# Designing a minibinder for a nuclear transport factor 2 family protein

The target is a nuclear transport factor 2 family protein from Micromonospora.

Target sequence: MTDVSDSGRRQHQDHDRVVESLRAVYLAKEGAVDLMADLFAVDGVYETMFTLPGLPTRFEGREVIRAHLRTRLGGAAAVLDTRTATLTTYPGADPEILVVSVELAGFSTGTDSDFRFTSSLGVLRIRHGEIVSYRDYPNAIGGSAAAGSVDKLGNLLIGIAQRGGS

Starting binder: MKSIFVQALKLQLEQAKELIEIVDEFIKNLPEEERKKLKKIVADVIESNIYPLVKIALRYYKDNDELRERVRELKEEARKIIEEFLS

All structures and binding outcomes here are computational predictions, and none comes from an experiment.

## The binder's helices and the target's sheet

The first mutant carries the binder edits Q12M/F26V/I56L. Q12 hydrogen-bonds to the backbone of target F50 and T51, F26 lies against target Y90, P91, G92, I97 and V99, and I56 touches target V150. The bottom line is improved predicted binding, so this mutant becomes the reference, the design that later edits build on. M12 trades hydrogen bonds for packing on target F50 and I141, V26 forms a backbone hydrogen bond with target A93, and L56 keeps the old contact. Methionine may suit its hydrophobic neighbors, but no edit is isolated.

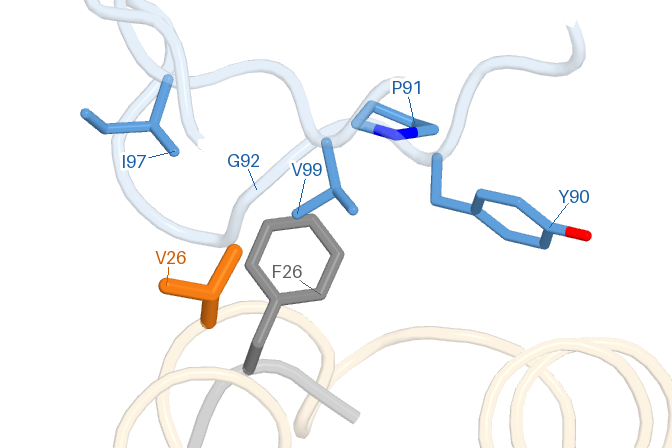
F26V beside target Y90, P91, G92, I97 and V99, with the old side chain gray, the new one orange and the target blue. Throughout, dashed lines are the polar contacts of just the one model drawn; the text counts only contacts that most of the models share.

L11M/I41K changes a helix 1 leucine on target P53 and a helix 2 isoleucine on target S101 and L121. The pair appears inconsequential for predicted binding and is not kept. M11 adds target T51 and L52, while K41 loses L121. The effects may cancel, or both positions may be tolerant.

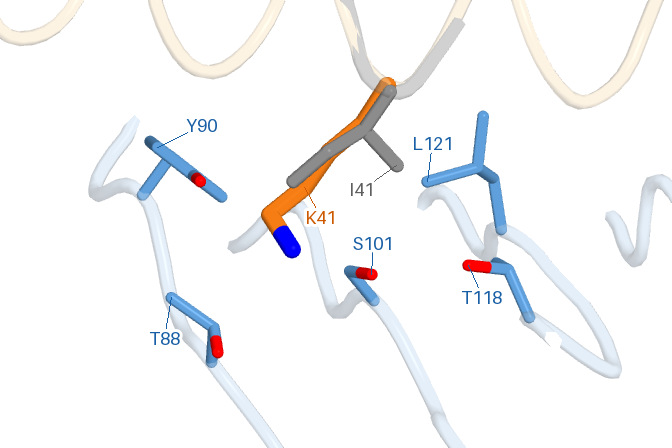
I41K near target T88, Y90, S101, T118 and L121.

F5L/Q15L/L19I/L38W spans both helices. F5 rests on target G154, L157 and I158, and L38 on target Y90 and V99. Q15 and L19 both touch target F50, with Q15 also hydrogen-bonding to its backbone. Affinity is estimated to be far below that of the reference. No reliable binding arrangement emerges, so contacts cannot explain the loss.

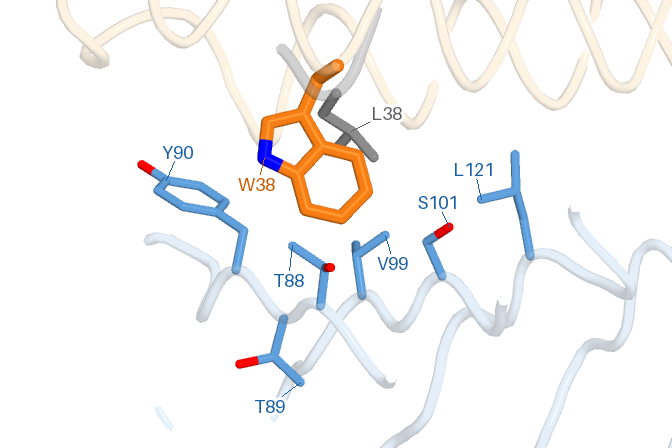
L38W near target Y90, V99, S101 and L121.

I4L/L19M/L38F alters I4, on target P53, L157 and A161; L19, on target F50 and Y137; and L38, on target Y90 and V99. Against the reference, this is predicted to be a much poorer binder. L4 adds target I160, and M19 and F38 both reach target L121, yet binder F5 and A8 lose target G154 and L157, respectively. The new shapes may displace helix 1 despite their extra contacts.

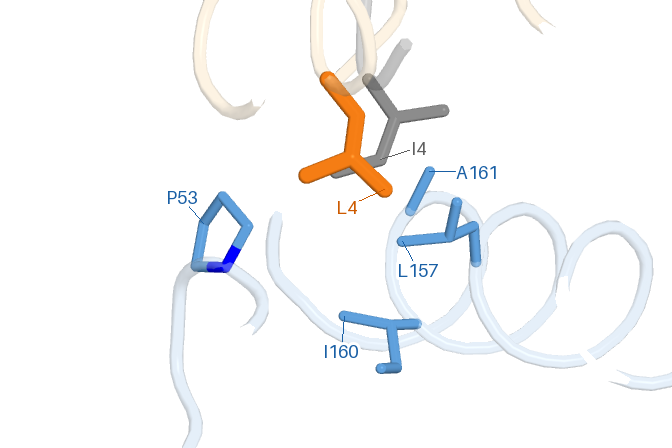
I4L among target P53, L157, I160 and A161.

## The loop between helices 1 and 2

A8S/L30M replaces an alanine packed on target P53 and L157 and a loop leucine on target Y90 and P91. As far as modelled binding goes, it is detrimental. S8 only grazes P53, M30 loses P91, and binder E18 drops its hydrogen bond to target Y137. A hydroxyl may be a poor match for the nonpolar surroundings of position 8.

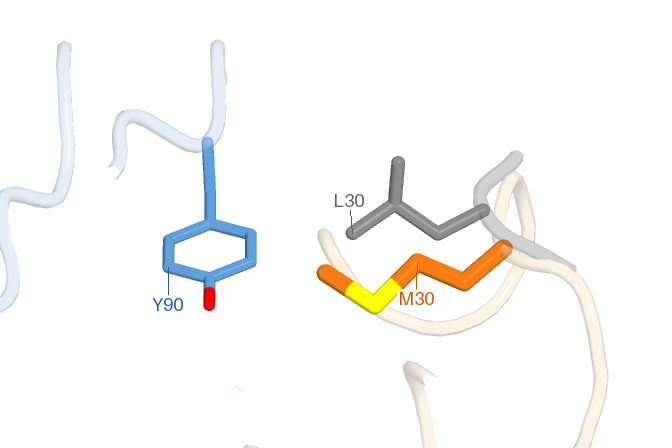
L30M beside target Y90, with the old binder overlaid on the new pose.

In I27V/L30Y/S48G/A78H, only L30 starts with firm contacts, on target Y90 and P91. I27 brushes target V99, S48 skims target N139, I141 and G142, and A78 has no lasting contact. The bottom line is essentially unaffected predicted binding, and the reference stands. V27 and Y30 pack on Y90, and Y30 hydrogen-bonds to the P91 backbone. Weaker packing by binder F5 and A8 may offset those gains.

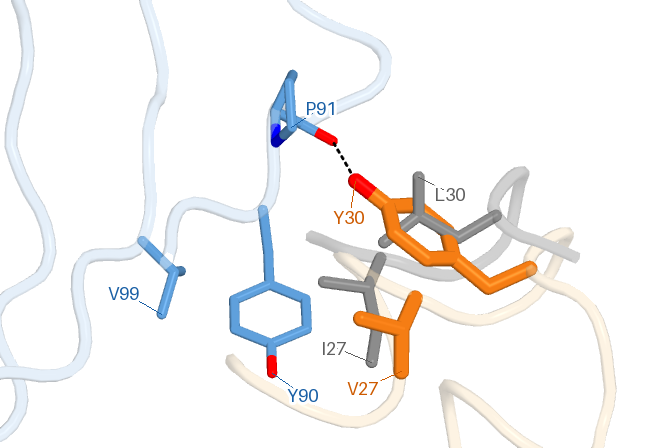
L30Y and I27V near target Y90, P91 and V99.

Q15M/A16G/L30S/E34Y again edits L30, along with E34, which lightly touches target Y90. Q15 packs on target M49 and F50, hydrogen-bonding to the latter, and A16 also meets F50. The set appears strongly detrimental to predicted binding. M15 loses the hydrogen bond, G16 and S30 hardly reach the target, and Y34 adds nothing. Thinner packing at two separate patches is a plausible cause, and glycine may also weaken the helix.

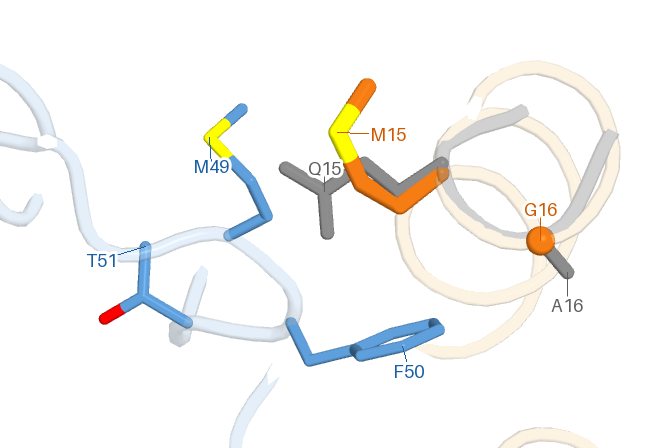
Q15M and A16G beside target M49, F50 and T51.

## Around the target's F50 and N139

I4Y/V45Y/I46F puts aromatic rings in place of I4, on target P53, L157 and A161; V45, on target T118 and L121; and I46, which grazes target F50. Estimated affinity is far lower than that of the reference. Y4 hydrogen-bonds to the P53 backbone but loses L157, and F46 makes no stable contact. Y45 hydrogen-bonds to the backbone of target Y137, P138 and N139, while binder E18 loses its bond to Y137. The rings may make room for themselves at the expense of the existing fit.

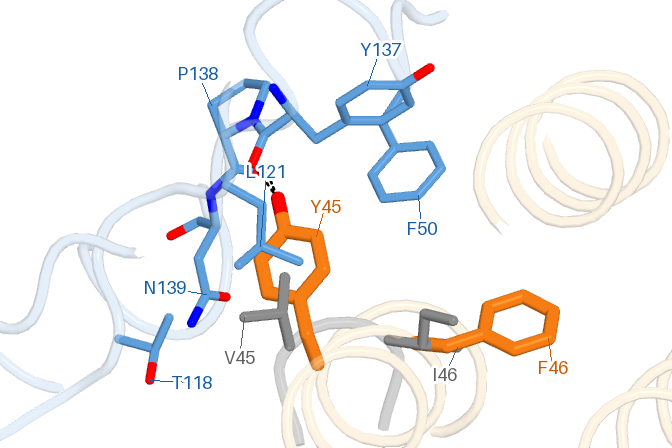
V45Y and I46F near target F50, L121, Y137, P138 and N139.

S48Y/N49L changes neighbors in helix 2. S48 sits loosely by target N139, whereas N49 packs on target F50, N139 and I141 and hydrogen-bonds to the backbone of target P138, A140 and I141. Against the reference, the pair is predicted to make a much poorer binder. Y48 packs on N139, and L49 keeps F50 and I141 but none of the hydrogen bonds. Leucine probably leaves those backbone groups without partners, though tyrosine's bulk may contribute.

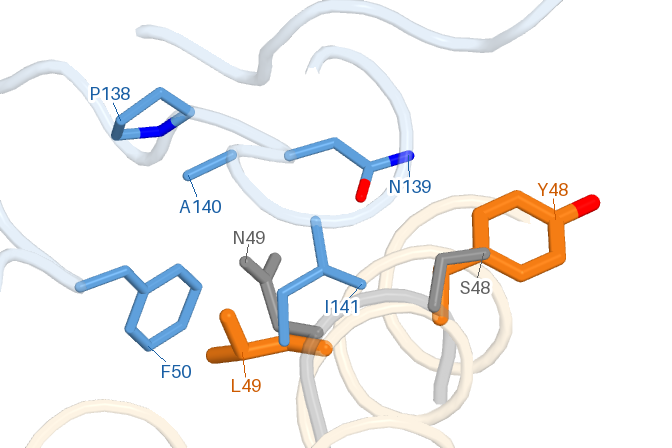
N49L and S48Y beside target F50, P138, N139, A140 and I141.

I4L/Q15F revisits I4, on target P53, L157 and A161, and Q15, on target M49 and F50. As far as computed binding goes, it is highly detrimental. L4 keeps the same partners, and F15 adds target T51 but gives up the hydrogen bond to F50. Binder A8 loses L157, as in the earlier I4L mutant, so either edit could be responsible.

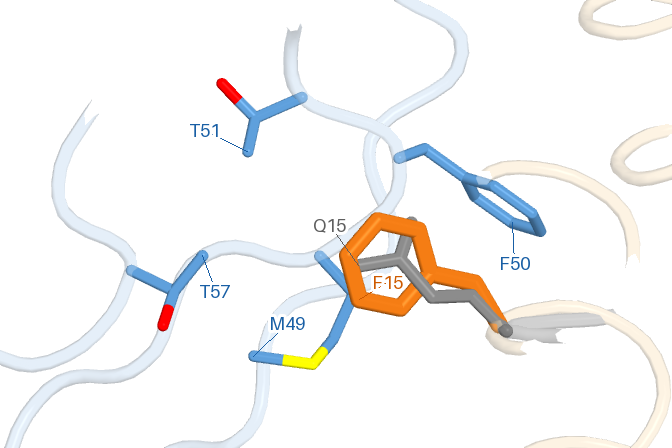
Q15F beside target M49, F50 and T51.

M12F/L30Y/I41M/S48G edits M12, on target F50 and I141; L30, on target Y90 and P91; I41, on target S101 and L121; and S48, which skims target G142. The bottom line is improved predicted binding, making this the new reference. F12 packs on target F50 and T51, M41 lies lightly across the sheet, and Y30 and G48 hydrogen-bond to the backbones of P91 and G142, respectively. L30Y and S48G appeared earlier in a neutral mutant, which hints at a role for F12 or M41 without proving one.

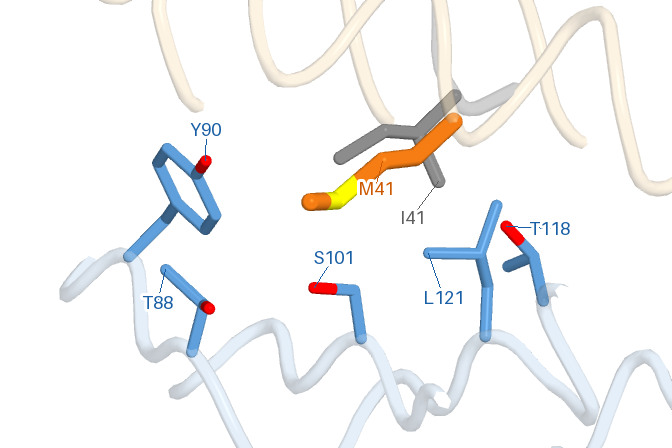
I41M near target T88, Y90, S101, T118 and L121.

A8Q/G48H enlarges two small residues: A8, on target P53, and G48, hydrogen-bonded to target G142. It appears detrimental to predicted binding. Q8 hydrogen-bonds to the backbone of target T51 and H48 to target N139, but the G142 bond disappears, and binder M1, I4 and F12 each lose packing. Small residues here may allow a closer approach.

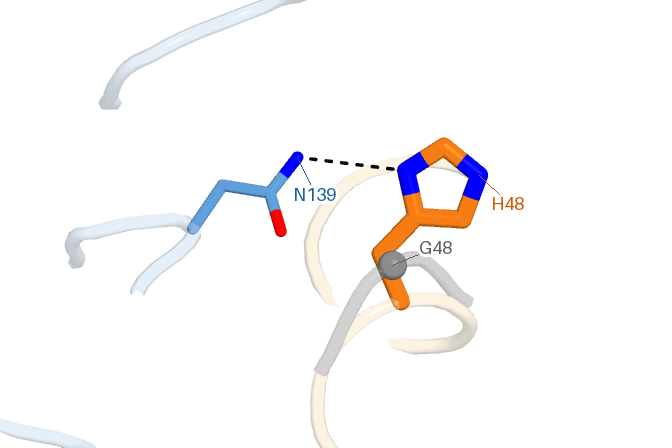
G48H beside target N139.

F5W/V45A/I46L/N49D alters F5, on target L157 and I158; V45, on target F50, T118, S120, L121 and N139; I46, just touching F50; and N49, hydrogen-bonded to the target backbone. Affinity is estimated to be far below that of the reference. L46 gains packing on F50, but W5 loses I158, A45 disengages and D49 makes only faint contacts. Alanine is probably too short, and aspartate cannot donate hydrogen bonds as asparagine's amide does.

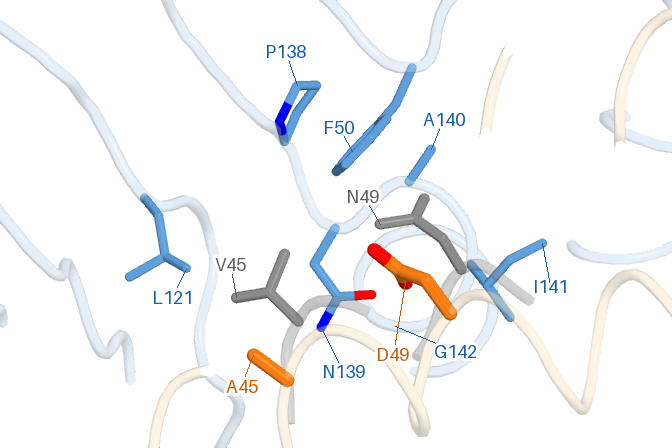
N49D and V45A near target F50, L121, P138, N139, A140 and I141.

## Along helix 1 and beside the target's I141

M1G/Q15A/V26E/D63N changes M1, on target A161; Q15, on target M49 and F50; V26, on target V99; and D63, which has no regular partner. Against the reference, it is predicted to be a poorer binder. G1 loses contact, N63 gains none, and A15 keeps its packing without the hydrogen bond to F50. E26 hydrogen-bonds to the backbone of target A93 and D94, while binder I27 and V45 lose packing, perhaps because this new attachment shifts the binder.

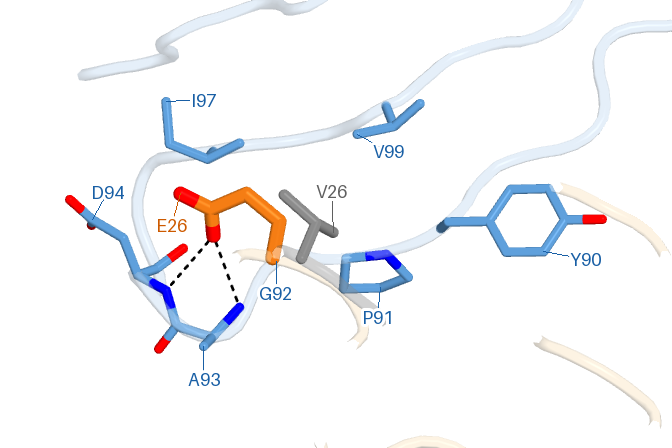
V26E near target G92, A93, D94, I97 and V99.

Q15A/P52G pairs the same edit of Q15, on target M49 and F50, with replacement of a helix 2 proline packed on target I141. As far as predicted binding goes, it is beneficial, and both edits are kept. A15 still packs on F50 and G52 only brushes I141, while binder L11, L19 and M41 gain packing on target P53, L121 and T88, respectively. Trimming both residues may let the helices settle, though neither edit is tested alone. Evidently the Q15 hydrogen bond is dispensable in this setting.

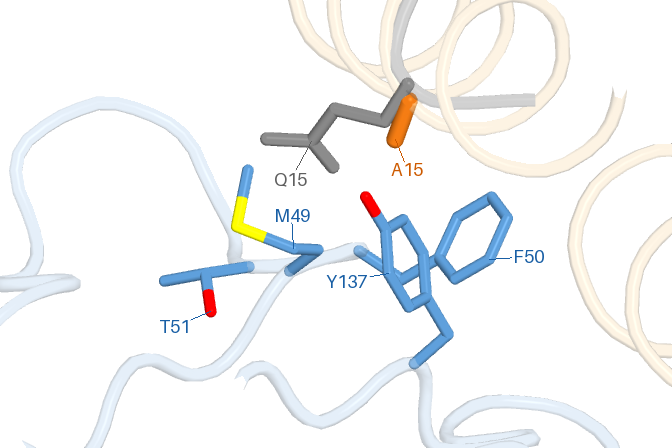
Q15A beside target M49, F50, T51 and Y137.

## The whole interface

This last mutant is the best overall and is predicted to bind far better than the start, with a confidently modelled interface. It carries Q12F/Q15A/F26V/L30Y/I41M/S48G/P52G/I56L.

Final binder: MKSIFVQALKLFLEAAKELIEIVDEVIKNYPEEERKKLKKMVADVIEGNIYGLVKLALRYYKDNDELRERVRELKEEARKIIEEFLS

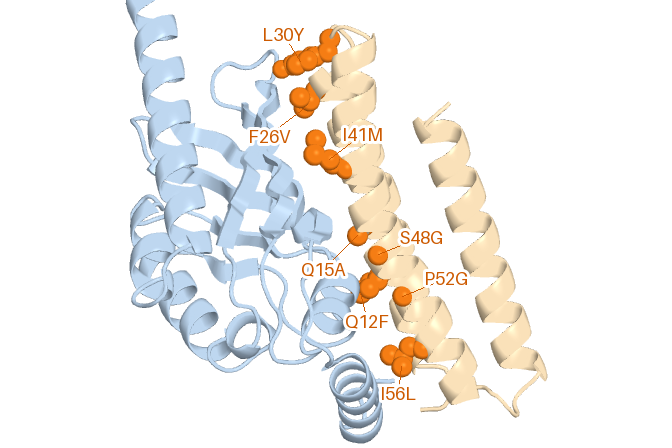
The final complex, with the target pale blue, the binder pale orange and side chains that differ from the start as orange spheres.

The predictions favor closely fitting hydrophobic side chains: binder I4, F5 and A8 against target P53, L157 and I158; F12 and A16 against target F50; and L19, L38 and V45 against the sheet. Binder Y30 suits target Y90 and P91, while position 41 seems more tolerant.

Among polar contacts, they favor keeping binder N49, whose amide meets the target backbone around P138 to I141. Binder E18 and R59 form salt bridges with target R135 and D151, though neither is tested by an edit.

Small residues are favored at binder positions 8, 15, 48 and 52. Since edits always come in groups, the warnings are tentative: avoid replacing I4, A8 or N49, placing large hydrophobic residues at 15 or rings at 38, and resizing V45. Extra contacts seem worthwhile only when the surrounding fit survives.